Biochemist: What is the target, and where does the binder sit?

Structural biologist: It is an anti-sigma factor antagonist from an unclassified Streptomyces, possibly just one domain. A 94-residue minibinder lies across its helices and neighbouring loops.

Biochemist: The target sequence is: MDITTTAGPGPGHAVMKLAGELDISTVGDIRAALAAAVTAYRQVVIDLGDLSFCDCSGIGALVAAKNSAARRGTHLTVRNIPDHLARLLHITGTPLPATPGTSLTIGGAAHHFPQGTAA

The starting binder is: SIFDKKLLKELGIKAFIYDSKKGEVEDVVTGKESEEFLKEVLKALENFQKSLKNDDPAKDVIIVWPDQAEKLMKKIKEKPEIYKGKKIIIPKDN

Predicted structure:
């Protein structure tokens, strides 16, 4: 499991990329990293685009981070949720984390995400 | 089979395939179904959901989607101490 945190220019923003496995064998380190990010930044984006494996312990870590962010007033979002995690969230009855891109898309067209200019 | 039944038994791992559509649970090691296995799986799911509300990790249960089961068996072989005594639940892909 590789955890890469990129702070934005100036305080308040972090992007945390989780690559590899988010599971019972890695969750301790990931919980600690998420807790630190939620404490240090006002906005945290968790990117799961390179996540290869996740079990319910990994779900627990993401939910705990979201709950902690809510208590501290930190805005936490999760993006690029892989299919196996989305299915696991569904069967365990765990609500999906908010994804900012859905509201932005907006575009209803079959395209992606953020078109910055006039929006 | 992707499951190493001898290893699961040696480590005290209870592994279940859960068919939520039929309300049935099969024990991976024996291939048998029972109401007691179903009760055990439903309790583990309930405890997991409670753990989410309390930020209290549900450390005794591992739930993975079926397409991840082979990778899970590799991880158990590599670090058996992490998985010893755990309950593994694999929902059926319906």
């Amino acid at each position: 499991m590789d955890i890469t945190t990129t702070a934005g220019p100036g305080p308040g923003h972090a992007v945390m990329k989780l690559a590899g496995e988010l599971d019972i064998s890695t969750v301790g380190d990931i919980r600690a990293a998420l807790a630190a990010a939620v404490t240090a930044y006002r906005q945290v984006v968790i990117d799961l685009g390179d996540l290869s494996f996740c079990d319910c312990s990994g779900i627990g870590a993401l939910v705990a981070a979201k709950n902690s962010a809510a208590r501290r007033g930190t805005h936490l979002t999760v993006r690029n949720i892989p299919d196996h995690l989305a299915r696991l969230l569904h069967i365990t009855g765990t609500p999906l984390p908010a994804t900012p891109g859905t509201s932005l898309t907006i575009g209803g067209a079959a395209h992606h995400f953020p078109q910055g200019t006039a929006a | 089979s992707i499951f190493d039944k001898k290893l699961l038994k040696e480590l005290g791992i209870k592994a279940f395939i859960y068919d939520s559509k039929k309300g049935e649970v099969e024990d991976v090691v024996t291939g048998k179904e029972s109401e007691e296995f179903l009760k055990e799986v439903l309790k583990a799911l309930e405890n997991f959901q409670k753990s989410l509300k309390n930020d209290d990790p549900a450390k005794d249960v591992i739930i993975v989607w079926p397409d991840q089961a082979e990778k899970l068996m590799k991880k158990i072989k590599e670090k058996p101490e992490i998985y010893k005594g755990k309950k593994i639940i694999i929902p059926k892909d319906n």

What lines the site?

Structural biologist: The target offers nonpolar I24, F53, C56, I59, V63, L88 and I91, among charged residues such as E21, D23 and R87. All structures and effects on binding here are computed, not measured.

Biochemist: Take K to S at position 92, in binder strand 5, where lysine has no steady target contact. Does it weaken binding?

Structural biologist: No, it is predicted to strengthen it. Serine only brushes target I91, while binder S20 now rests against that residue. Binder I62 and I82 lose contact with target I24 and S25. The contacts don't clearly explain the gain, but this mutant becomes the baseline.

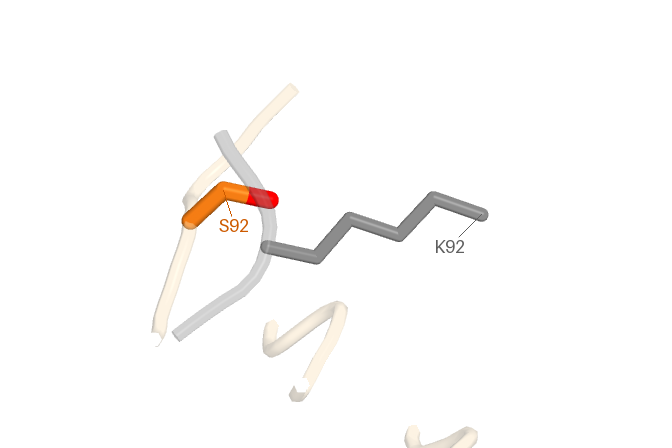
K to S at position 92, old side chain gray and new orange; target residues, blue in close-ups, are too distant to appear. Only one of the repeated predictions is pictured each time, with dashes for its possible hydrogen bonds; the text counts only contacts that most of the models share.

Biochemist: Binder F48, in helix 2, lies against target C56, I59 and T92. Sort F to H at position 48: stronger binder, weaker binder or no change?

Structural biologist: Weaker binder, by prediction. Histidine keeps those neighbours, but its smaller, polar ring probably suits this largely nonpolar patch less well.

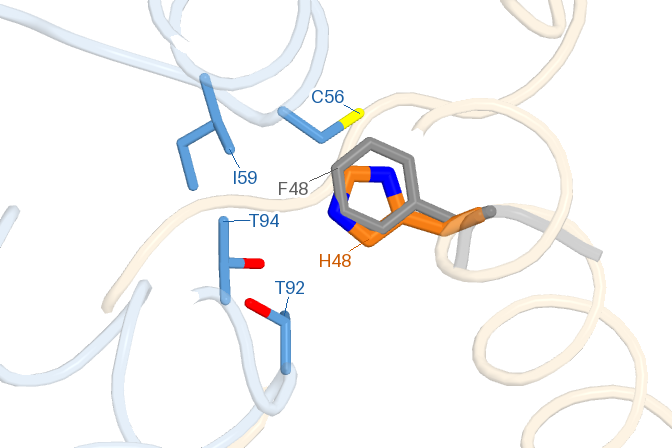
F to H at position 48, with target C56, I59, T92 and T94.

Biochemist: Binder L72, in helix 3, touches target F53. What happens with L to F at position 72?

Structural biologist: Predicted binding gets much weaker. The ring still meets F53, but binder V64 loses that contact, and the backbone hydrogen bond between binder I63 and target C56 disappears. The extra bulk may push strand 4 out of place.

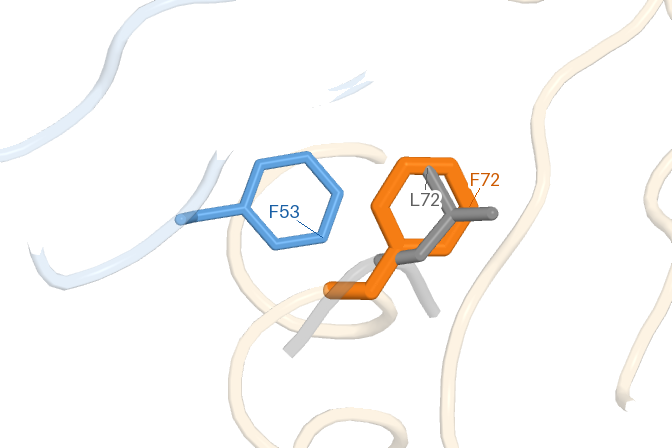
L to F at position 72, with target F53.

Biochemist: Now L to F at position 52 with Y to L at position 83. Binder L52, in helix 2, contacts target V63 and T94; loop residue Y83 contacts target I24. Do these weaken binding?

Structural biologist: Yes, greatly, in the model. F52 additionally reaches target I59 and P95, and its backbone bonds to N67, while L83 only grazes I24. Crowding at 52 or lost coverage at 83 could be responsible; the pair doesn't separate them.

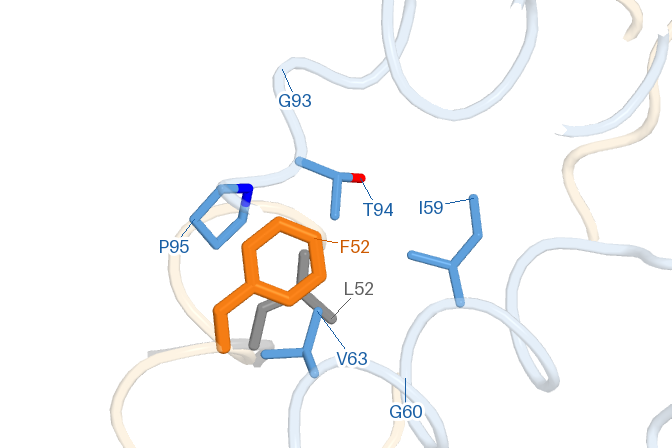
L to F at position 52, with target I59, G60, V63, G93, T94 and P95.

Biochemist: Binder D93, in a loop, forms a salt bridge with target R87. Which bin for D to H at position 93: stronger, weaker or unchanged?

Structural biologist: No change is predicted. Histidine finds no steady partner, so the bridge seems dispensable, perhaps because water competes for such charges. The baseline stays.

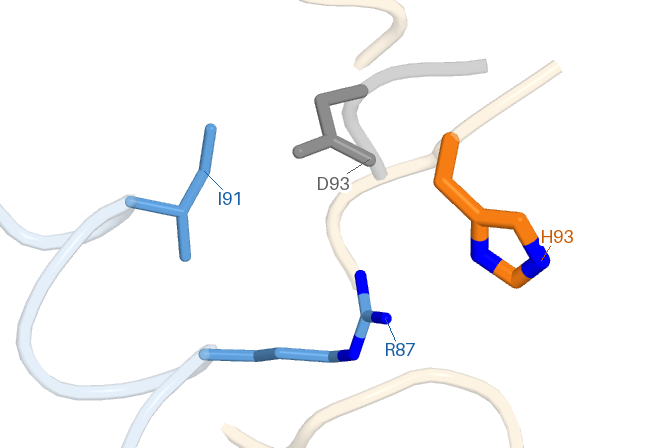
D to H at position 93, with target R87 and I91.

Biochemist: What if we combine F to L at position 48 and D to Q at position 67? F48 covers target C56, I59 and T92, while D67, in helix 3, skims target H84.

Structural biologist: Expected binding drops sharply. L48 keeps only C56, Q67 skims target R87, and binder L52 slips off target V63 and T94. Leucine probably underfills the patch, though the second substitution may contribute.

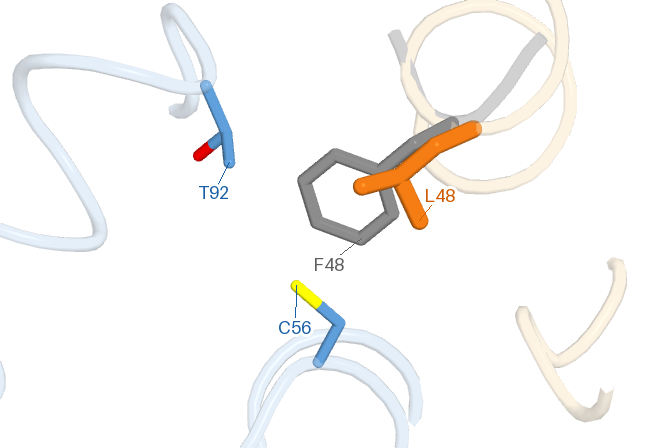
F to L at position 48, the old binder overlaid on the new pose, with target C56 and T92.

Biochemist: Binder I63, in strand 4, touches target C56 and L88 and shares that backbone bond with C56. Does I to S at position 63 weaken binding?

Structural biologist: Yes, the prediction says so. Serine keeps the bond and the C56 contact but cannot reach L88. The nonpolar side chain apparently matters alongside the backbone.

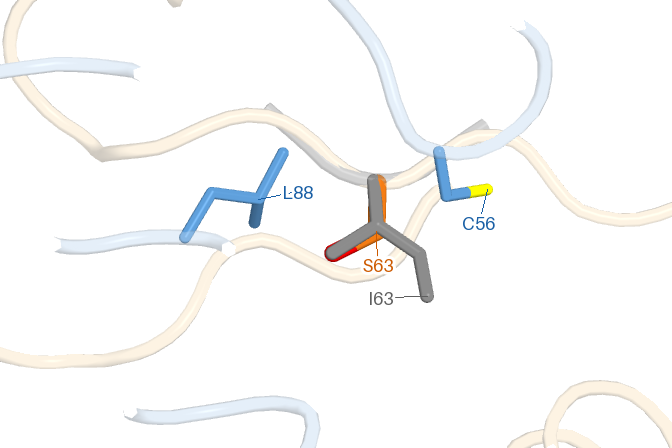
I to S at position 63, with target C56 and L88.

Biochemist: Next, V to M at position 64 with D to E at position 93. V64, in strand 4, meets target F53 and D55; D93 pairs with target R87. Stronger, weaker or unchanged?

Structural biologist: A much weaker binder, as modelled. Methionine keeps both neighbours, and glutamate loses the bridge. Since histidine at 93 loses it harmlessly, I suspect the longer chain at 64 fits poorly, but that substitution isn't isolated.

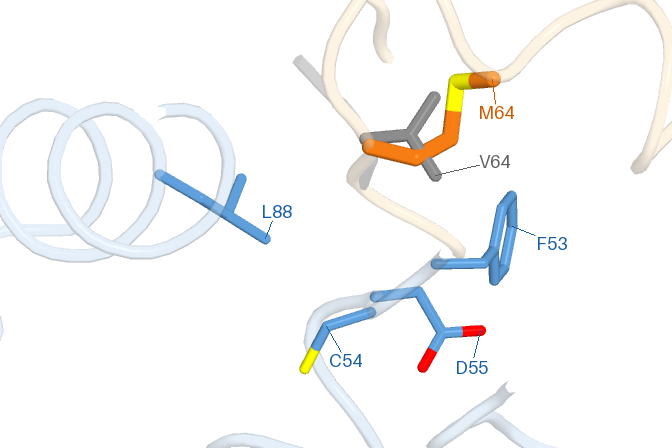
V to M at position 64, with target F53, C54, D55 and L88.

Biochemist: Binder V61, also in strand 4, has only a glancing contact with target C56. What happens with V to L at position 61?

Structural biologist: Computed binding gets far weaker. Leucine presses against C56, but binder I63 loses its backbone bond there, and binder V64 leaves target D55. Leucine's branched end may wedge the strand away.

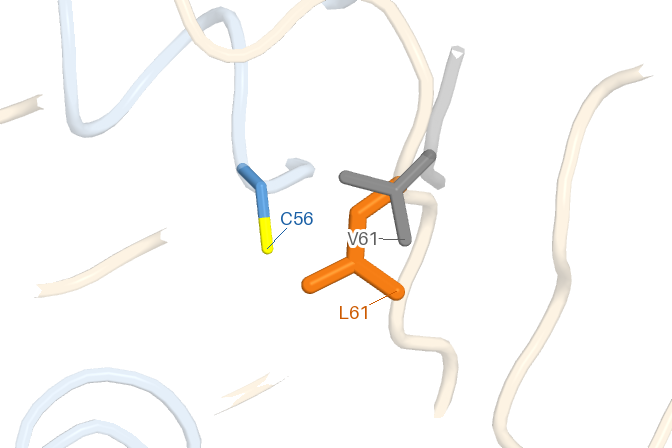
V to L at position 61, with target C56.

Biochemist: Binder P91, in strand 5, rests on target I91. Does P to Y at position 91 weaken binding?

Structural biologist: Yes, it is expected to. Tyrosine still touches I91, but the backbone bond to target C56 is lost, as is binder V64's contact with target F53. Replacing compact, rigid proline with a large ring may shift how the binder sits.

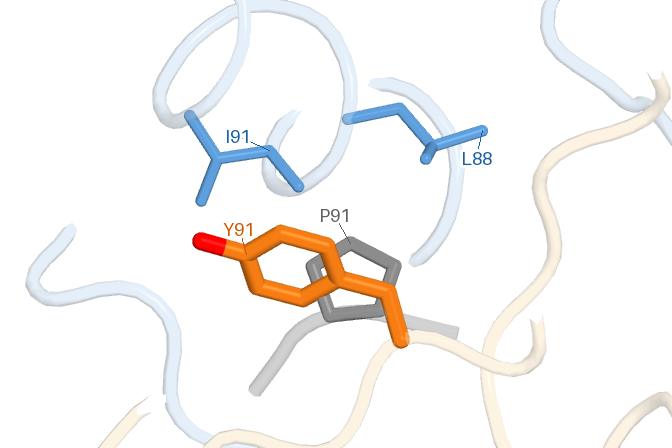
P to Y at position 91, with target L88 and I91.

Biochemist: Back to binder L52, against target V63 and T94. Which bin for L to H at position 52?

Structural biologist: Weaker binder, the model says. Histidine keeps V63 and hydrogen-bonds to T94, and its backbone bonds to target N67. Those bonds probably don't repay the cost of putting a polar ring against a nonpolar surface.

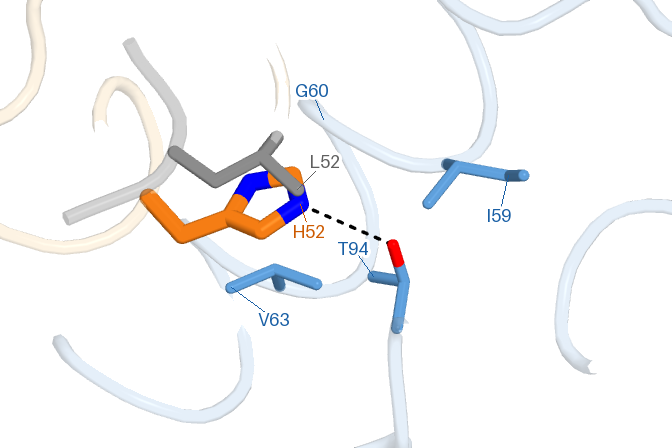
L to H at position 52, with target I59, G60, V63 and T94.

Biochemist: What happens with S to L at position 20 plus Q to Y at position 68? Loop residue S20 touches target I91; Q68, in helix 3, touches target F53 and H84.

Structural biologist: Predicted binding gets weaker. L20 hardly reaches I91. Y68 keeps both neighbours, but binder L72 loses F53 and binder K71 loses its hydrogen bond to the backbone of target S52. Tyrosine may crowd its helix neighbours, though either substitution could be responsible.

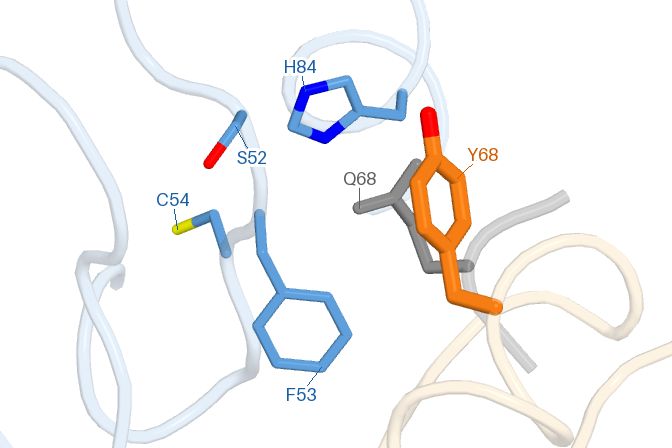
Q to Y at position 68, with target S52, F53, C54 and H84.

Biochemist: Consider V to I at position 64 with L to I at position 72. Both old residues touch target F53, and V64 also meets target D55. Do they weaken binding?

Structural biologist: Yes, severely, by prediction. I64 keeps only F53, I72 has no steady contact, and the backbone bond to target C56 goes. The blame can't be divided, but exact shape seems to matter around F53.

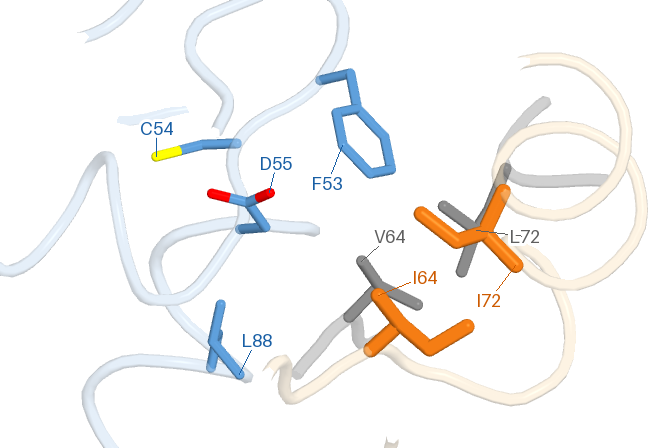
V to I at position 64 and L to I at position 72, with target F53, C54, D55 and L88.

Biochemist: Binder V61 again, just brushing target C56. Sort V to K at position 61: stronger, weaker or unchanged?

Structural biologist: No change, as computed, so the baseline stands. Lysine also just brushes C56, and binder I63's backbone bond survives. Unlike leucine, its flexible, unbranched chain can probably turn toward water.

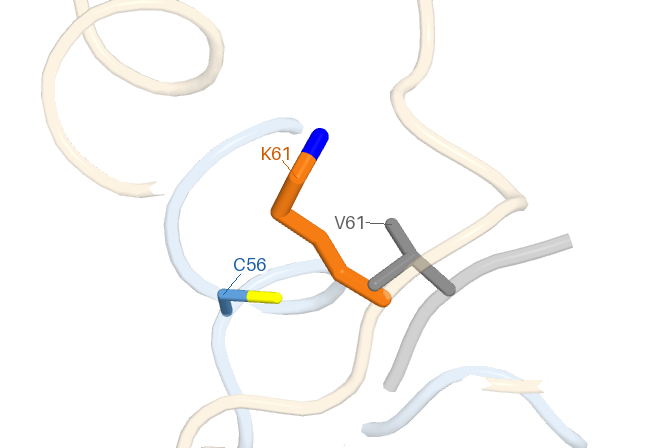
V to K at position 61, with target C56.

Biochemist: Binder K71, in helix 3, touches target F53 and hydrogen-bonds to the backbone of target S52. What happens with K to Y at position 71?

Structural biologist: Modelled binding gets weaker. Tyrosine keeps F53 and both touches and hydrogen-bonds to target E21, but loses the S52 bond. That bond, or a positive charge near this acidic loop, may be worth more.

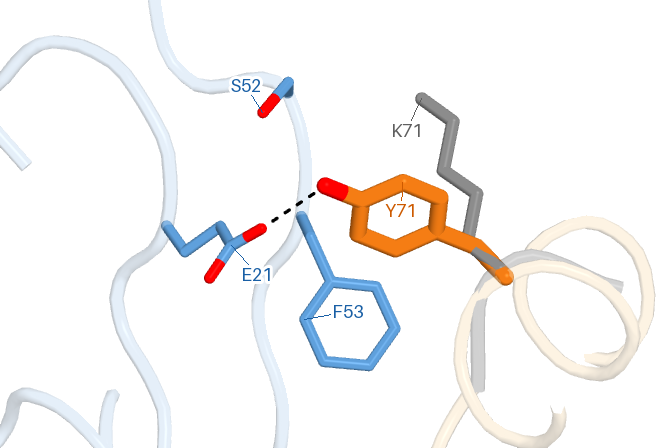
K to Y at position 71, with target E21, S52 and F53.

Biochemist: Take S to K at position 20 with W to A at position 65. S20 touches target I91, and loop residue W65 lies across target H84, R87 and I91. Do these weaken binding?

Structural biologist: No, they are predicted to strengthen it, and both carry forward. K20 hydrogen-bonds to the backbone of I91, and A65 sits against target R87 and L88. Binder D67 gains a salt bridge with R87 and binder Q49 a hydrogen bond to target T94, although binder I63 leaves L88 and binder D55 loses target N67 and R71. Removing tryptophan may let the helix approach while lysine caps its end, but neither substitution can claim the credit alone.

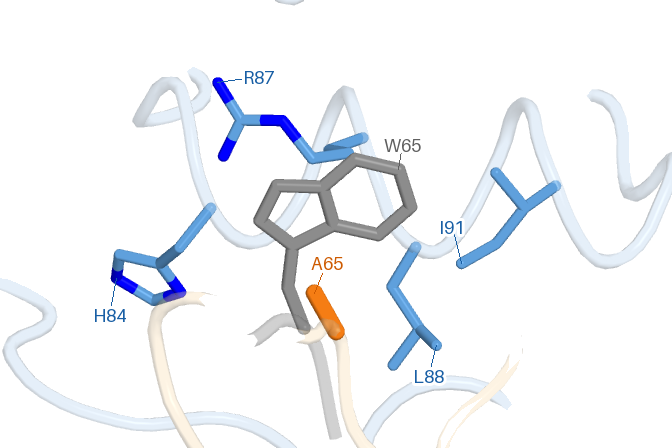
W to A at position 65, with target H84, R87, L88 and I91.

Biochemist: Which design comes out best overall?

Structural biologist: That last mutant, with serine at 92, lysine at 20 and alanine at 65. Its interface is confidently modelled, and it is predicted to bind better than the start.

Its sequence is: SIFDKKLLKELGIKAFIYDKKKGEVEDVVTGKESEEFLKEVLKALENFQKSLKNDDPAKDVIIVAPDQAEKLMKKIKEKPEIYKGKKIIIPSDN

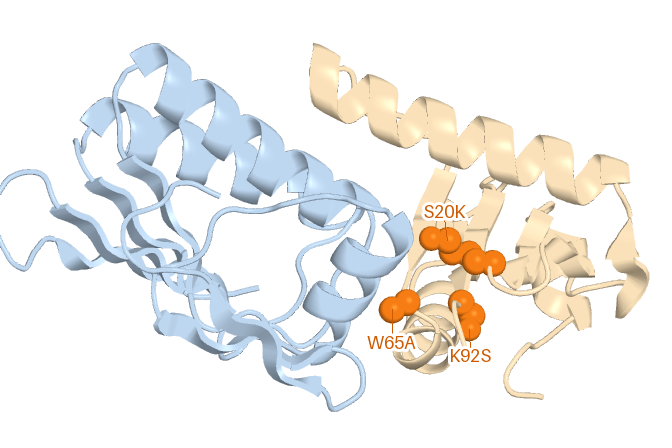
The final complex, target pale blue and binder pale orange, with side chains that differ from the start as orange spheres.

Biochemist: So what does this target want from a binder?

Structural biologist: The predictions favor a closely fitted nonpolar centre: binder F48 over target C56, I59 and T92, binder L52 on target V63, and binder I63 holding its backbone bond to target C56. Around target F53, they favor keeping binder V64, Q68 and L72, with K71 bonded to target S52 and K75 paired with target E21 and D23. Near target R87 and I91, they favor compact residues at 91 and 92, and alanine at 65 together with lysine at 20.

Position 61 tolerates lysine and position 93 histidine. The predictions argue against polar residues at 48, 52 or 63, leucine at 61, and aromatic rings at 71, 72 or 91. Extra contacts appear to be a poor trade when they disturb strand 4.